Biochemist: The target is an AlpA family phage regulatory protein from Chromatiaceae, possibly just one domain: MHTPATPRRYLRERALAEHLSVHRSTLRRWVARGLMPAPIRLGLRTVVWDAEEIEHWQAARAAAPRGQPE

The binder is a nanobody, numbered sequentially along its chain, and starts as: QVQLQESGGGLVQAGGSLRLSCAVSGSIFSILNTDWYRQAPGKQRELVASLDDLGGTGYADSVKGRFTITRDNAKNTVYLQMNSLKPEDTAVYYCHAVLLLEDDRDYIYAYWGQGTQVTVSS

In silico complex, binder last:
Amino acid sequence: MHTPATPRRYLRERALAEHLSVHRSTLRRWVARGLMPAPIRLGLRTVVWDAEEIEHWQAARAAAPRGQPE
Amino acid sequence: QVQLQESGGGLVQAGGSLRLSCAVSGSIFSILNTDWYRQAPGKQRELVASLDDLGGTGYADSVKGRFTITRDNAKNTVYLQMNSLKPEDTAVYYCHAVLLLEDDRDYIYAYWGQGTQVTVSS
């Protein structure tokens, strides 16, 4: 039995960096340190992040106490 | 609103051929990737074939040399030519498309078709 699914939304690296207001090198560092959701490969070569996963992660960041401002 | 419409499934004798089609419609978009998946009863959905926007292809080992994925970008239609069919190829085949929509270029969207049944009798 199959049911049509709501389309999944994804962000490429540039769009995600803009979305989070950080440079792509910061994104790569956060991924490497396990500080954000890992990217996935969509199809043969497209590296993306699941937008819902990013939104949940952002919500958790916004709700958590922050360290000292820099 | 984007829709994927599969067609071309049916009943075929082992050794036969079928050509599946999946037409993508409903908005202005660029196709980044198209895939065919299949799901047999009681099994997990598996990737069968993939075609990206640069012409790169990938196939499951079980179908290499027998199946060919192509796309007609003018018609926004992806095809799966299935030759030398075996009873093990019996499944519901799903089209999957990864699109960049002109109205929302911040996101990439992935859509599934409703599926088309392929039954290969021995």
């Amino acid at each position: 039995m199959h049911t049509p699914a709501t389309p999944r939304r994804y962000l490429r690296e540039r769009a995600l960096a803009e979305h989070l207001s950080v440079h792509r090198s910061t994104l790569r560092r956060w991924v490497a340190r396990g500080l954000m959701p890992a990217p996935i490969r969509l199809g043969l070569r497209t590296v993306v992040w699941d937008a819902e996963e990013i939104e949940h992660w952002q919500a958790a960041r916004a709700a958590a106490p922050r360290g000292q401002p820099e | 609103q984007v829709q994927l419409q599969e067609s071309g499934g049916g009943l075929v004798q082992a050794g036969g051929s079928l050509r599946l089609s999946c037409a993508v419609s409903g908005s202005i978009f660029s196709i980044l990737n198209t895939d065919w998946y299949r799901q047999a009863p009681g099994k997990q959905r598996e990737l069968v074939a993939s075609l990206d926007d640069l012409g790169g292809t990938g196939y499951a080992d079980s179908v290499k040399g027998r199946f060919t994925i192509t796309r007609d970008n003018a018609k926004n239609t992806v095809y799966l030519q299935m030759n030398s069919l075996k009873p093990e190829d019996t499944a519901v085949y799903y089209c999957h498309a990864v699109l960049l929509l002109e109205d929302d270029r911040d996101y990439i969207y992935a859509y599934w078709g409703q599926g088309t049944q392929v039954t290969v009798s021995s």

Where does it sit?

Structural biologist: CDR3 pairs backbone to backbone with the target's Arg8 and Tyr10, while CDR2 meets the target's loop at Leu44 and Arg45. All structures and binding effects here are computed, not measured. Each mutation changes the binder, and the contacts named are on the target. Each mutant is built on the best design so far, the reference.

Biochemist: Tyr107 in CDR3 rests against Arg9, Leu11 and Ala51. Would Y107K change binding?

Structural biologist: Yes, predicted binding is far weaker, with no reliable docking arrangement. Lysine probably replaces the ring poorly and brings positive charge near Arg9.

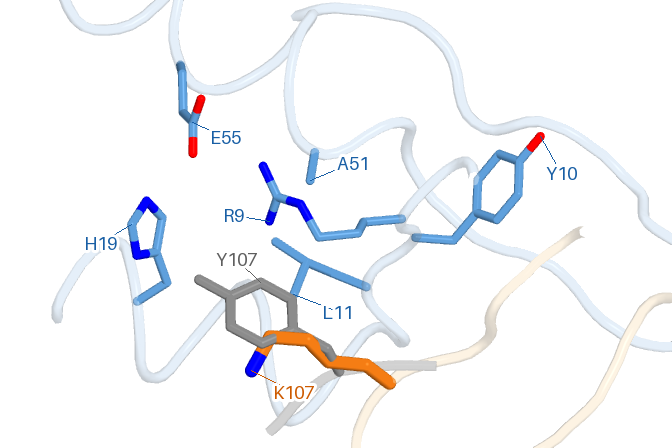
Y107K near the target's Arg9, Leu11 and Ala51, with the old side chain gray, the new one orange and target residues blue. These views use one predicted model apiece and draw its polar contacts as dashes; the text counts only contacts that most of the models share.

Biochemist: Asp106 next door grazes Tyr10, Leu11 and Ala15. What does D106V do to affinity?

Structural biologist: Nothing meaningful is predicted. Valine only brushes Leu11 and Ala15, perhaps too short to gain anything.

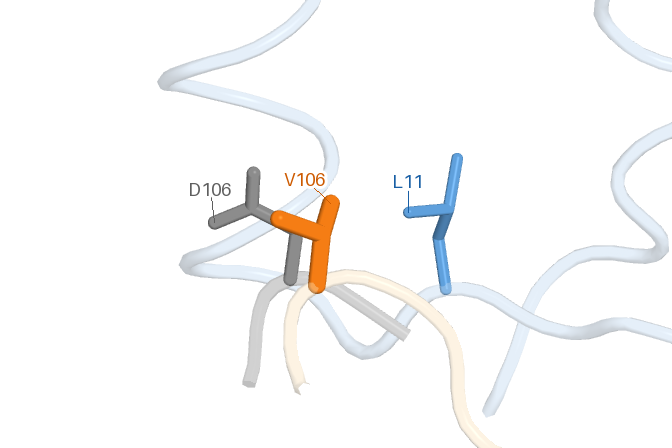
D106V beside the target's Leu11.

Biochemist: Asn33 in CDR1 lightly touches Gly43 and Leu44. Does N33L disrupt association?

Structural biologist: Yes, predicted association weakens, and the binder's placement becomes uncertain. This spot may need a polar side chain.

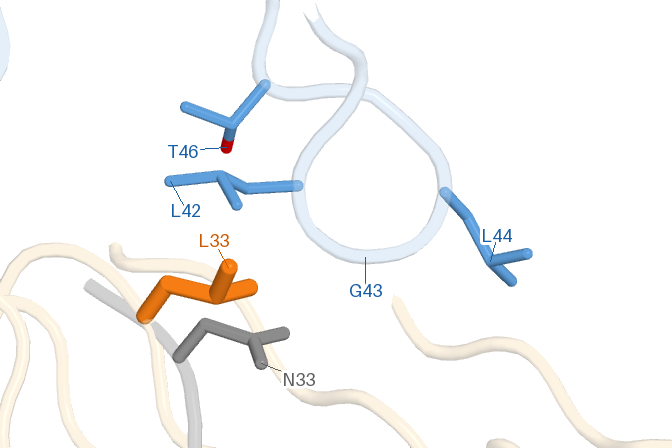
N33L by the target's Gly43 and Leu44.

Biochemist: Asp52 in CDR2 contacts Leu44 and salt-bridges Arg45. Tyr109 and Tyr111 in CDR3 lie on Pro7, Tyr109 also on Arg9. Is D52E, Y107I, Y109H and Y111F together likely to gain or lose affinity?

Structural biologist: It is predicted to lose heavily, with no dependable complex. Losing the Tyr107 ring is a suspect, but four changes prevent assigning blame.

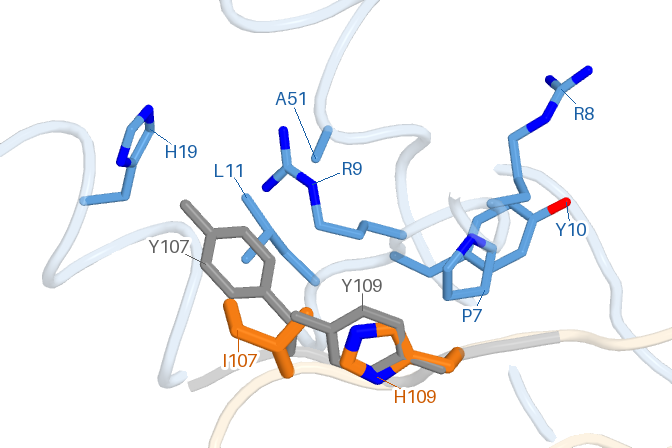
Y107I and Y109H near the target's Pro7, Arg9 and Leu11.

Biochemist: Gly56 and Gly58 in CDR2 skim Leu44. Would D52E, G56H, G58R and Y111N alter binding?

Structural biologist: Yes, modelled binding is much weaker, again without a settled placement. Large side chains replacing glycines may crowd the loop, though none is tested alone.

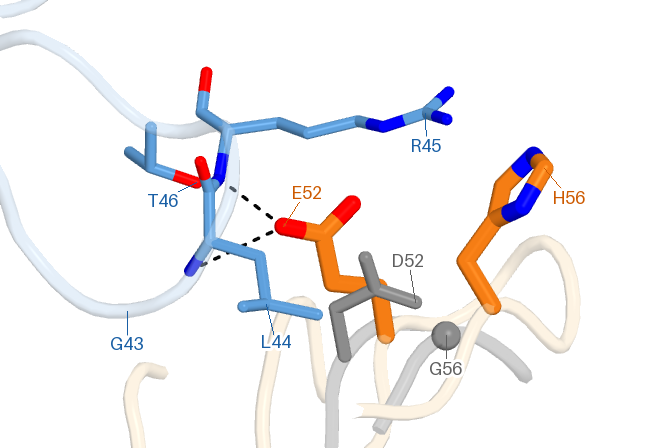
D52E and G56H near the target's Leu44 and Arg45.

Biochemist: Back to the lightly engaged Asp106. What does D106E do to affinity?

Structural biologist: It raises predicted affinity and becomes the reference. Glu106 hydrogen-bonds to His19 on a target helix, its extra methylene apparently supplying the reach.

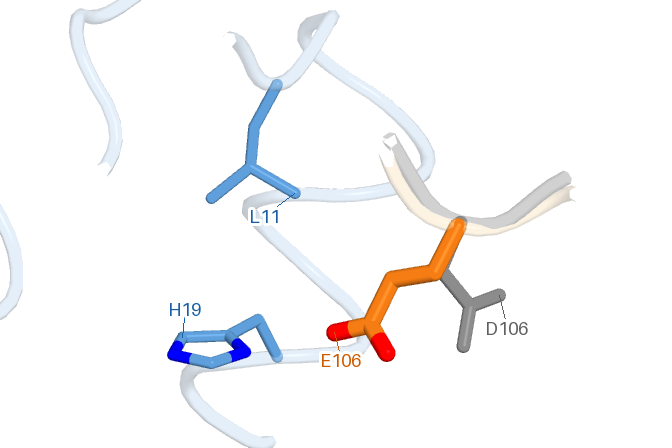
D106E with the target's Leu11 and His19.

Biochemist: Ala110 in CDR3 pairs with the Arg8 backbone and touches Tyr10, and Asn33 still grazes its loop. Do N33E and A110E disrupt association?

Structural biologist: No, predicted association is greatly promoted, and this is the new reference. Glu33 lies against Gly43 and Leu44 and hydrogen-bonds to the backbone of Leu44, Arg45 and Thr46, plus the Thr46 side chain. Glu110 gives up the Arg8 pairing but hydrogen-bonds to Tyr10 and contacts Leu42.

CDR2 adjusts: the backbones of Gly56 and Thr57 bond to Arg45, while Asp53 loses a salt bridge and Leu54 its packing there. Carboxylates suit exposed backbone NH groups and hydroxyls, which may explain the gain, but neither glutamate can claim it alone.

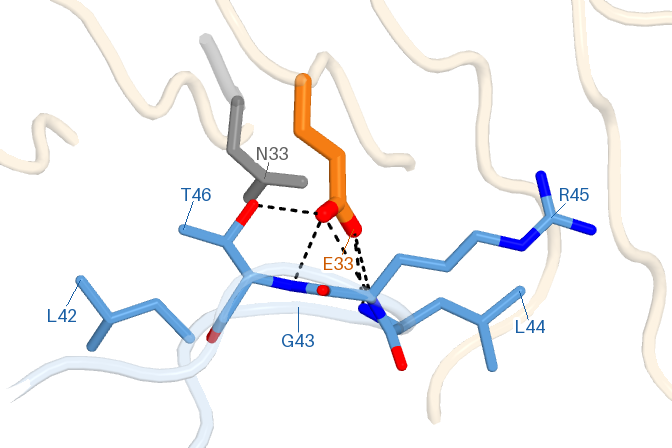
N33E at the target's loop from Leu42 to Thr46.

Biochemist: Asp35 barely reaches Gly43 and Leu44, and Gly56 now bonds to Arg45. Would D35T with G56V gain or lose affinity?

Structural biologist: Likely neither, by prediction, so the reference stays. Thr35 meets Gly43, and Val56 trades the hydrogen bond for packing on Arg45, perhaps an even exchange.

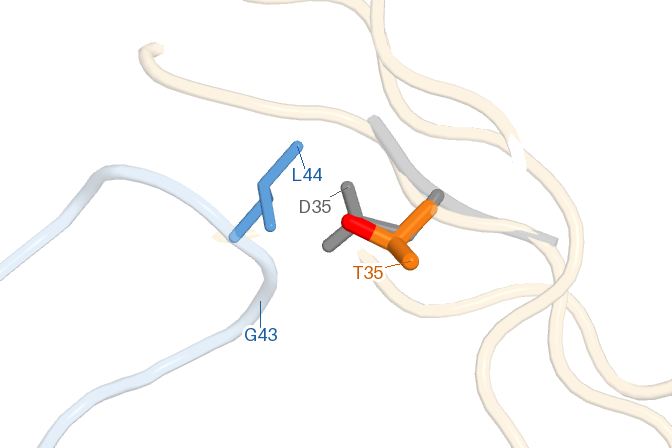
D35T beside the target's Gly43 and Leu44.

Biochemist: Tyr107 now hydrogen-bonds to Arg9 besides its packing. Would Y107Q change binding?

Structural biologist: Yes, computed binding is far weaker. Glutamine keeps the Arg9 contacts but loses Leu11 and Ala51, suggesting that the ring's broad nonpolar face matters. The binder's Glu106 also nears the target's like-charged Glu18, and Gly56 loses its bond.

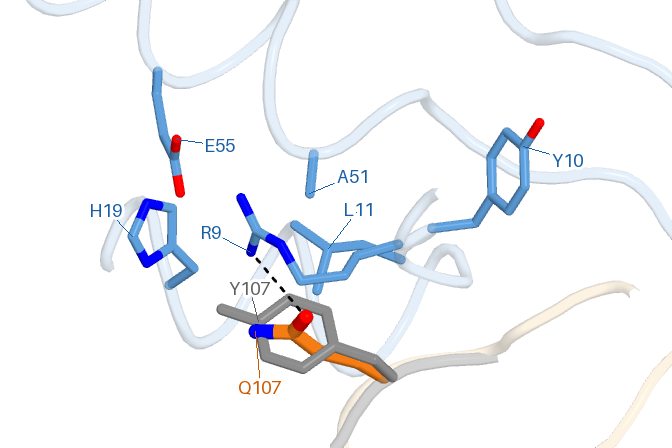
Y107Q among the target's Arg9, Leu11 and Ala51.

Biochemist: Leu32 in CDR1 leans on Arg12, and Tyr111 on Pro7. What do L32P and Y111N do to affinity?

Structural biologist: Predicted affinity holds steady. Pro32 scarcely touches Arg12, Asn111 has no lasting contact, and the binder's Val98 leaves Leu42. Those contacts seem dispensable here.

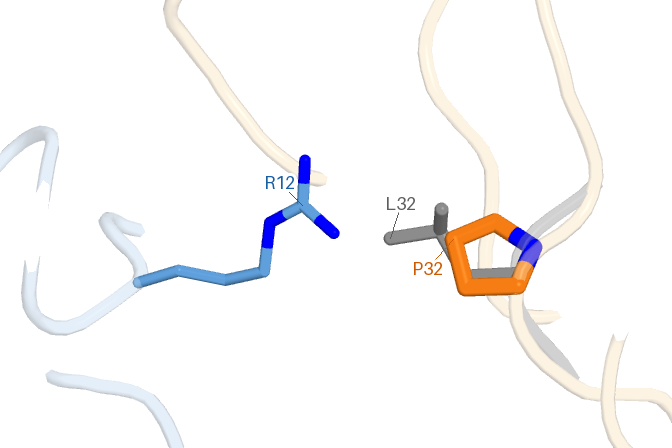
L32P beside the target's Arg12.

Biochemist: Does L32I, at that same Arg12 contact, disrupt association?

Structural biologist: No, predicted association is unaffected. Isoleucine preserves the contact, and small packing losses at the binder's Glu33 and Val98 seem harmless.

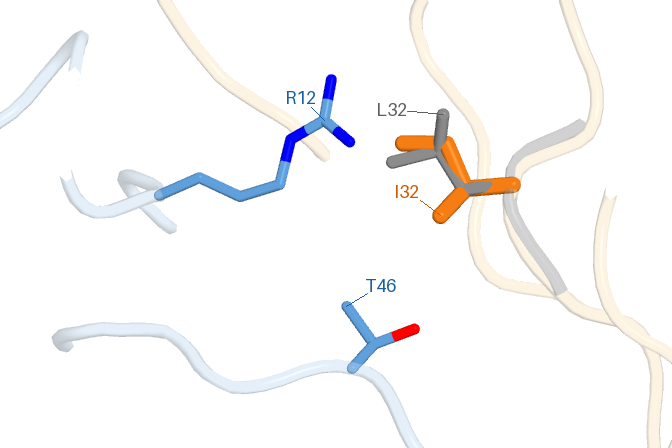
L32I near the target's Arg12 and Thr46.

Biochemist: Ser50 in CDR2 sits on Leu44. Take S50V, G56Y, G58V and Y111I, which also alter both glycines and the Pro7 contact. Gain or loss?

Structural biologist: A large predicted loss. Val50 and Val58 pack against Leu44, but Tyr56 only grazes Arg45, the backbone bonds from positions 56 and 57 vanish, and Ile111 makes no steady contact. Added bulk may keep CDR2 from seating closely.

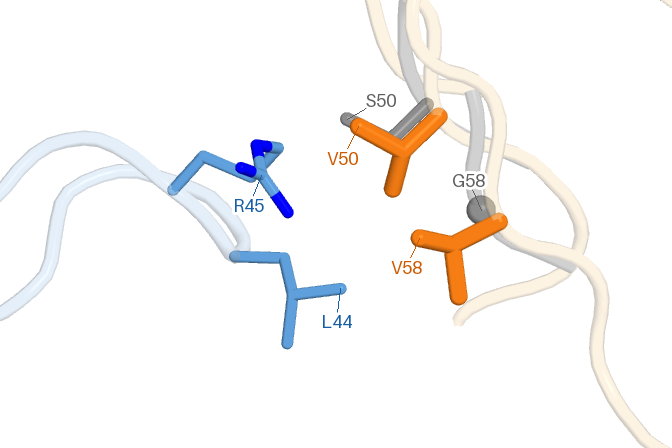
S50V and G58V by the target's Leu44 and Arg45.

Biochemist: Tyr109 covers Pro7 and Arg9. Would Y109L change binding?

Structural biologist: No, essentially no change is predicted. Leucine covers both, so a ring seems unnecessary here.

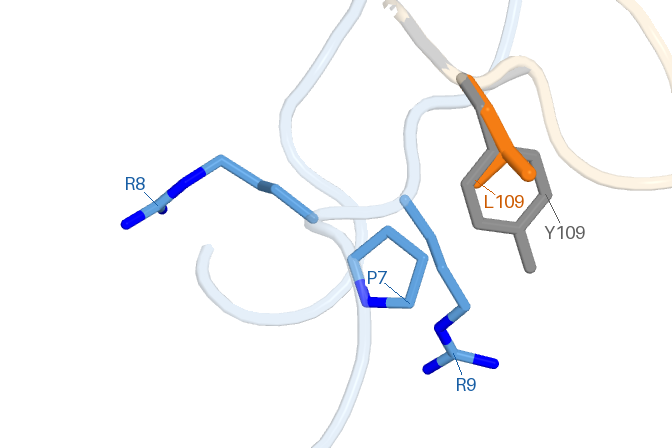
Y109L against the target's Pro7 and Arg9.

Biochemist: Ile108 in CDR3 pairs with the Tyr10 backbone and contacts Tyr10, Arg12 and Val48. Leu54 has no steady partner, while Leu32 and Asp35 sit as before. What do L32I, D35T, L54D and I108V do to affinity?

Structural biologist: They raise predicted affinity, and all four enter the reference. Val108 keeps everything except Val48, Thr35 meets Gly43, Ile32 brushes Arg12 and Thr46, and Asp54 remains free. Glu33 gains packing on Arg45, and Tyr107 on Tyr10. The smaller valine may let CDR3 settle, but the contacts identify no single cause.

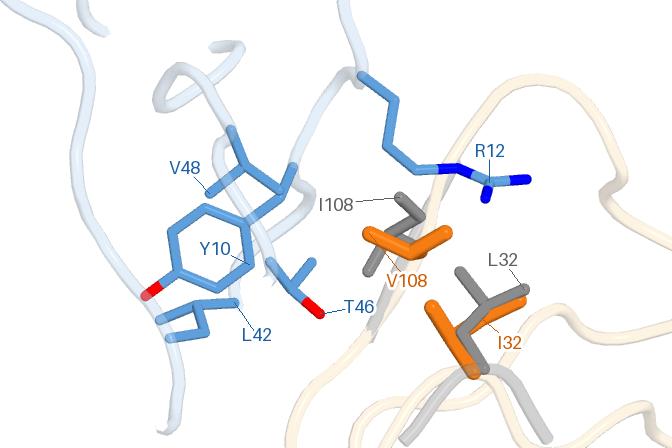
I108V and L32I near the target's Tyr10, Arg12 and Val48.

Biochemist: Val98 in CDR3 touches Leu42, and Val108 lies on Tyr10 and Arg12. Do V98I and V108F disrupt association?

Structural biologist: Yes, severely in the prediction. Both reach Thr46, and Phe108 reaches Val48, but it stops packing on Tyr10 despite retaining the backbone bond. Tyr107 loses Tyr10 and its Arg9 hydrogen bond, and Glu110 loses Leu42. The extra volume probably displaces these neighbours.

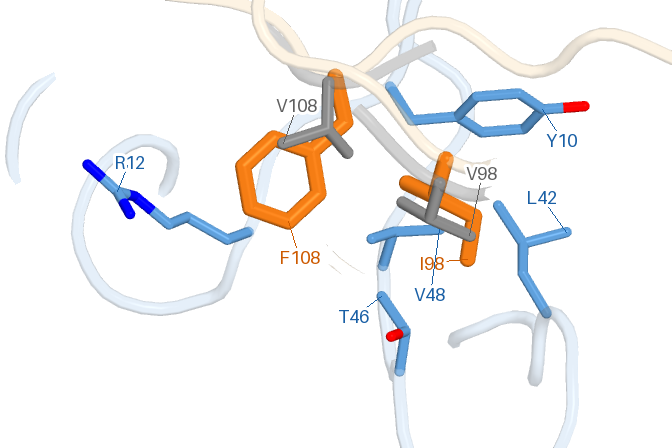
V108F and V98I among the target's Tyr10, Arg12, Leu42 and Thr46.

Biochemist: Would S50F, G56A, V108F and Y109R gain or lose affinity? Those positions meet Leu44, Arg45, Tyr10 and Pro7, respectively.

Structural biologist: They are predicted to lose a great deal. The binder shifts, losing the backbone bonds at 56 and 108 and the Glu106 bond to His19. New salt bridges to Arg12 and Glu18, and an Arg109 bond to the Arg8 backbone, apparently cannot compensate. Crowding is plausible again.

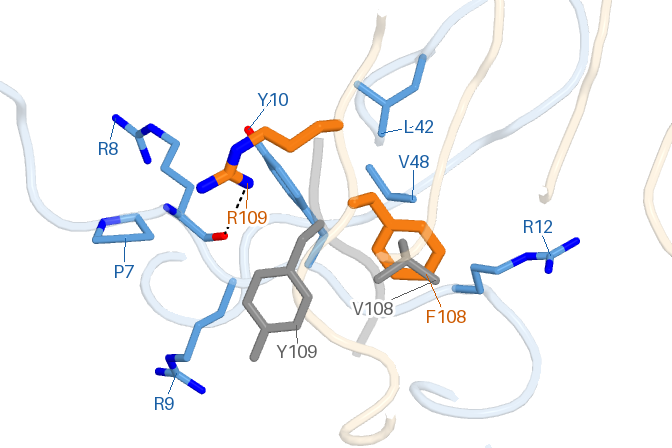
V108F and Y109R along the target's Pro7 to Arg12.

Biochemist: Thr35 rests on Gly43. Would reverting it, T35D, change binding?

Structural biologist: No, predicted binding is about the same, so threonine stays. Aspartate only skims the loop, Glu33 loses some packing and Glu110 its Tyr10 hydrogen bond. Threonine therefore seems unlikely to explain the earlier gain.

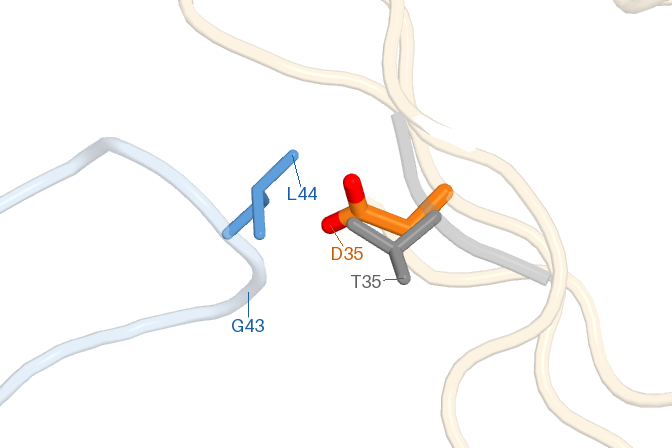
T35D beside the target's Gly43 and Leu44.

Biochemist: Thr57 bonds to Arg45, and residues 108 to 110 lie along Pro7, Arg9 and Tyr10. What do T57Y, V108W, Y109M and E110Y do to affinity?

Structural biologist: They lower predicted affinity sharply. Tyr57 loses its bond and Met109 keeps only Pro7. The binder slides, with Trp108 pairing with Arg8 and Tyr110 with Ala5, while Glu106 leaves His19. The large rings may force the backbone pairing out of register.

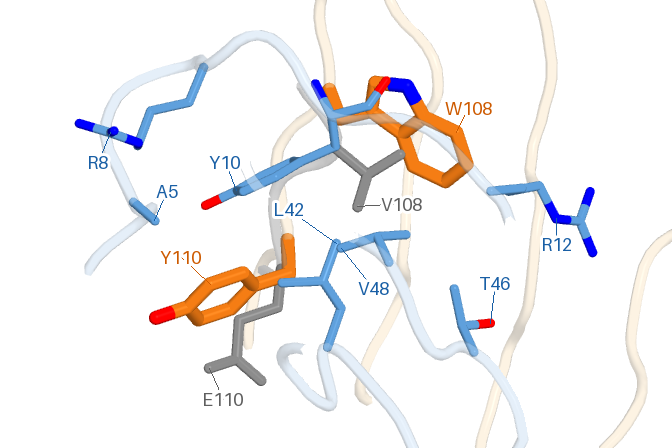
V108W and E110Y near the target's Ala5, Arg8 and Tyr10, with the old binder overlaid on the new pose.

Biochemist: Which design comes out best overall?

Structural biologist: The one carrying L32I, N33E, D35T, L54D, D106E, I108V and A110E. It has a confidently modelled interface and far stronger predicted binding than the start: QVQLQESGGGLVQAGGSLRLSCAVSGSIFSIIETTWYRQAPGKQRELVASLDDDGGTGYADSVKGRFTITRDNAKNTVYLQMNSLKPEDTAVYYCHAVLLLEDDREYVYEYWGQGTQVTVSS

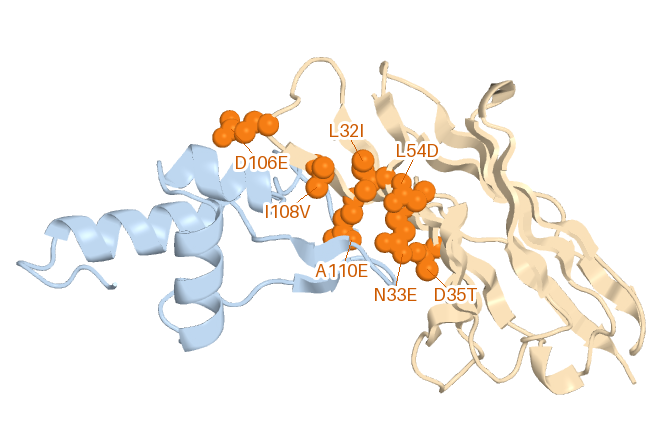
The final complex, target pale blue and binder pale orange, with side chains that differ from the start as orange spheres.

Biochemist: So what does this target want from a binder?

Structural biologist: The predictions favor tyrosine at 107, spanning the target's Arg9, Leu11 and Ala51, and glutamate at 106, long enough to reach His19. They favor glutamates at 33 and 110, tested as a pair, to hydrogen-bond with the Leu44 to Thr46 stretch and Tyr10. Position 108 suits a compact aliphatic residue whose backbone pairs with Tyr10. CDR2 does well with small residues close to Leu44 and Arg45, and retains Asp52's salt bridge. Positions 32, 35 and 111 tolerate some variation, and 109 accepts leucine.

They disfavor lysine or glutamine at 107 and leucine at 33. Aromatics at 108 and several bulky additions to CDR2 also look best avoided, although that evidence comes only from combined mutations.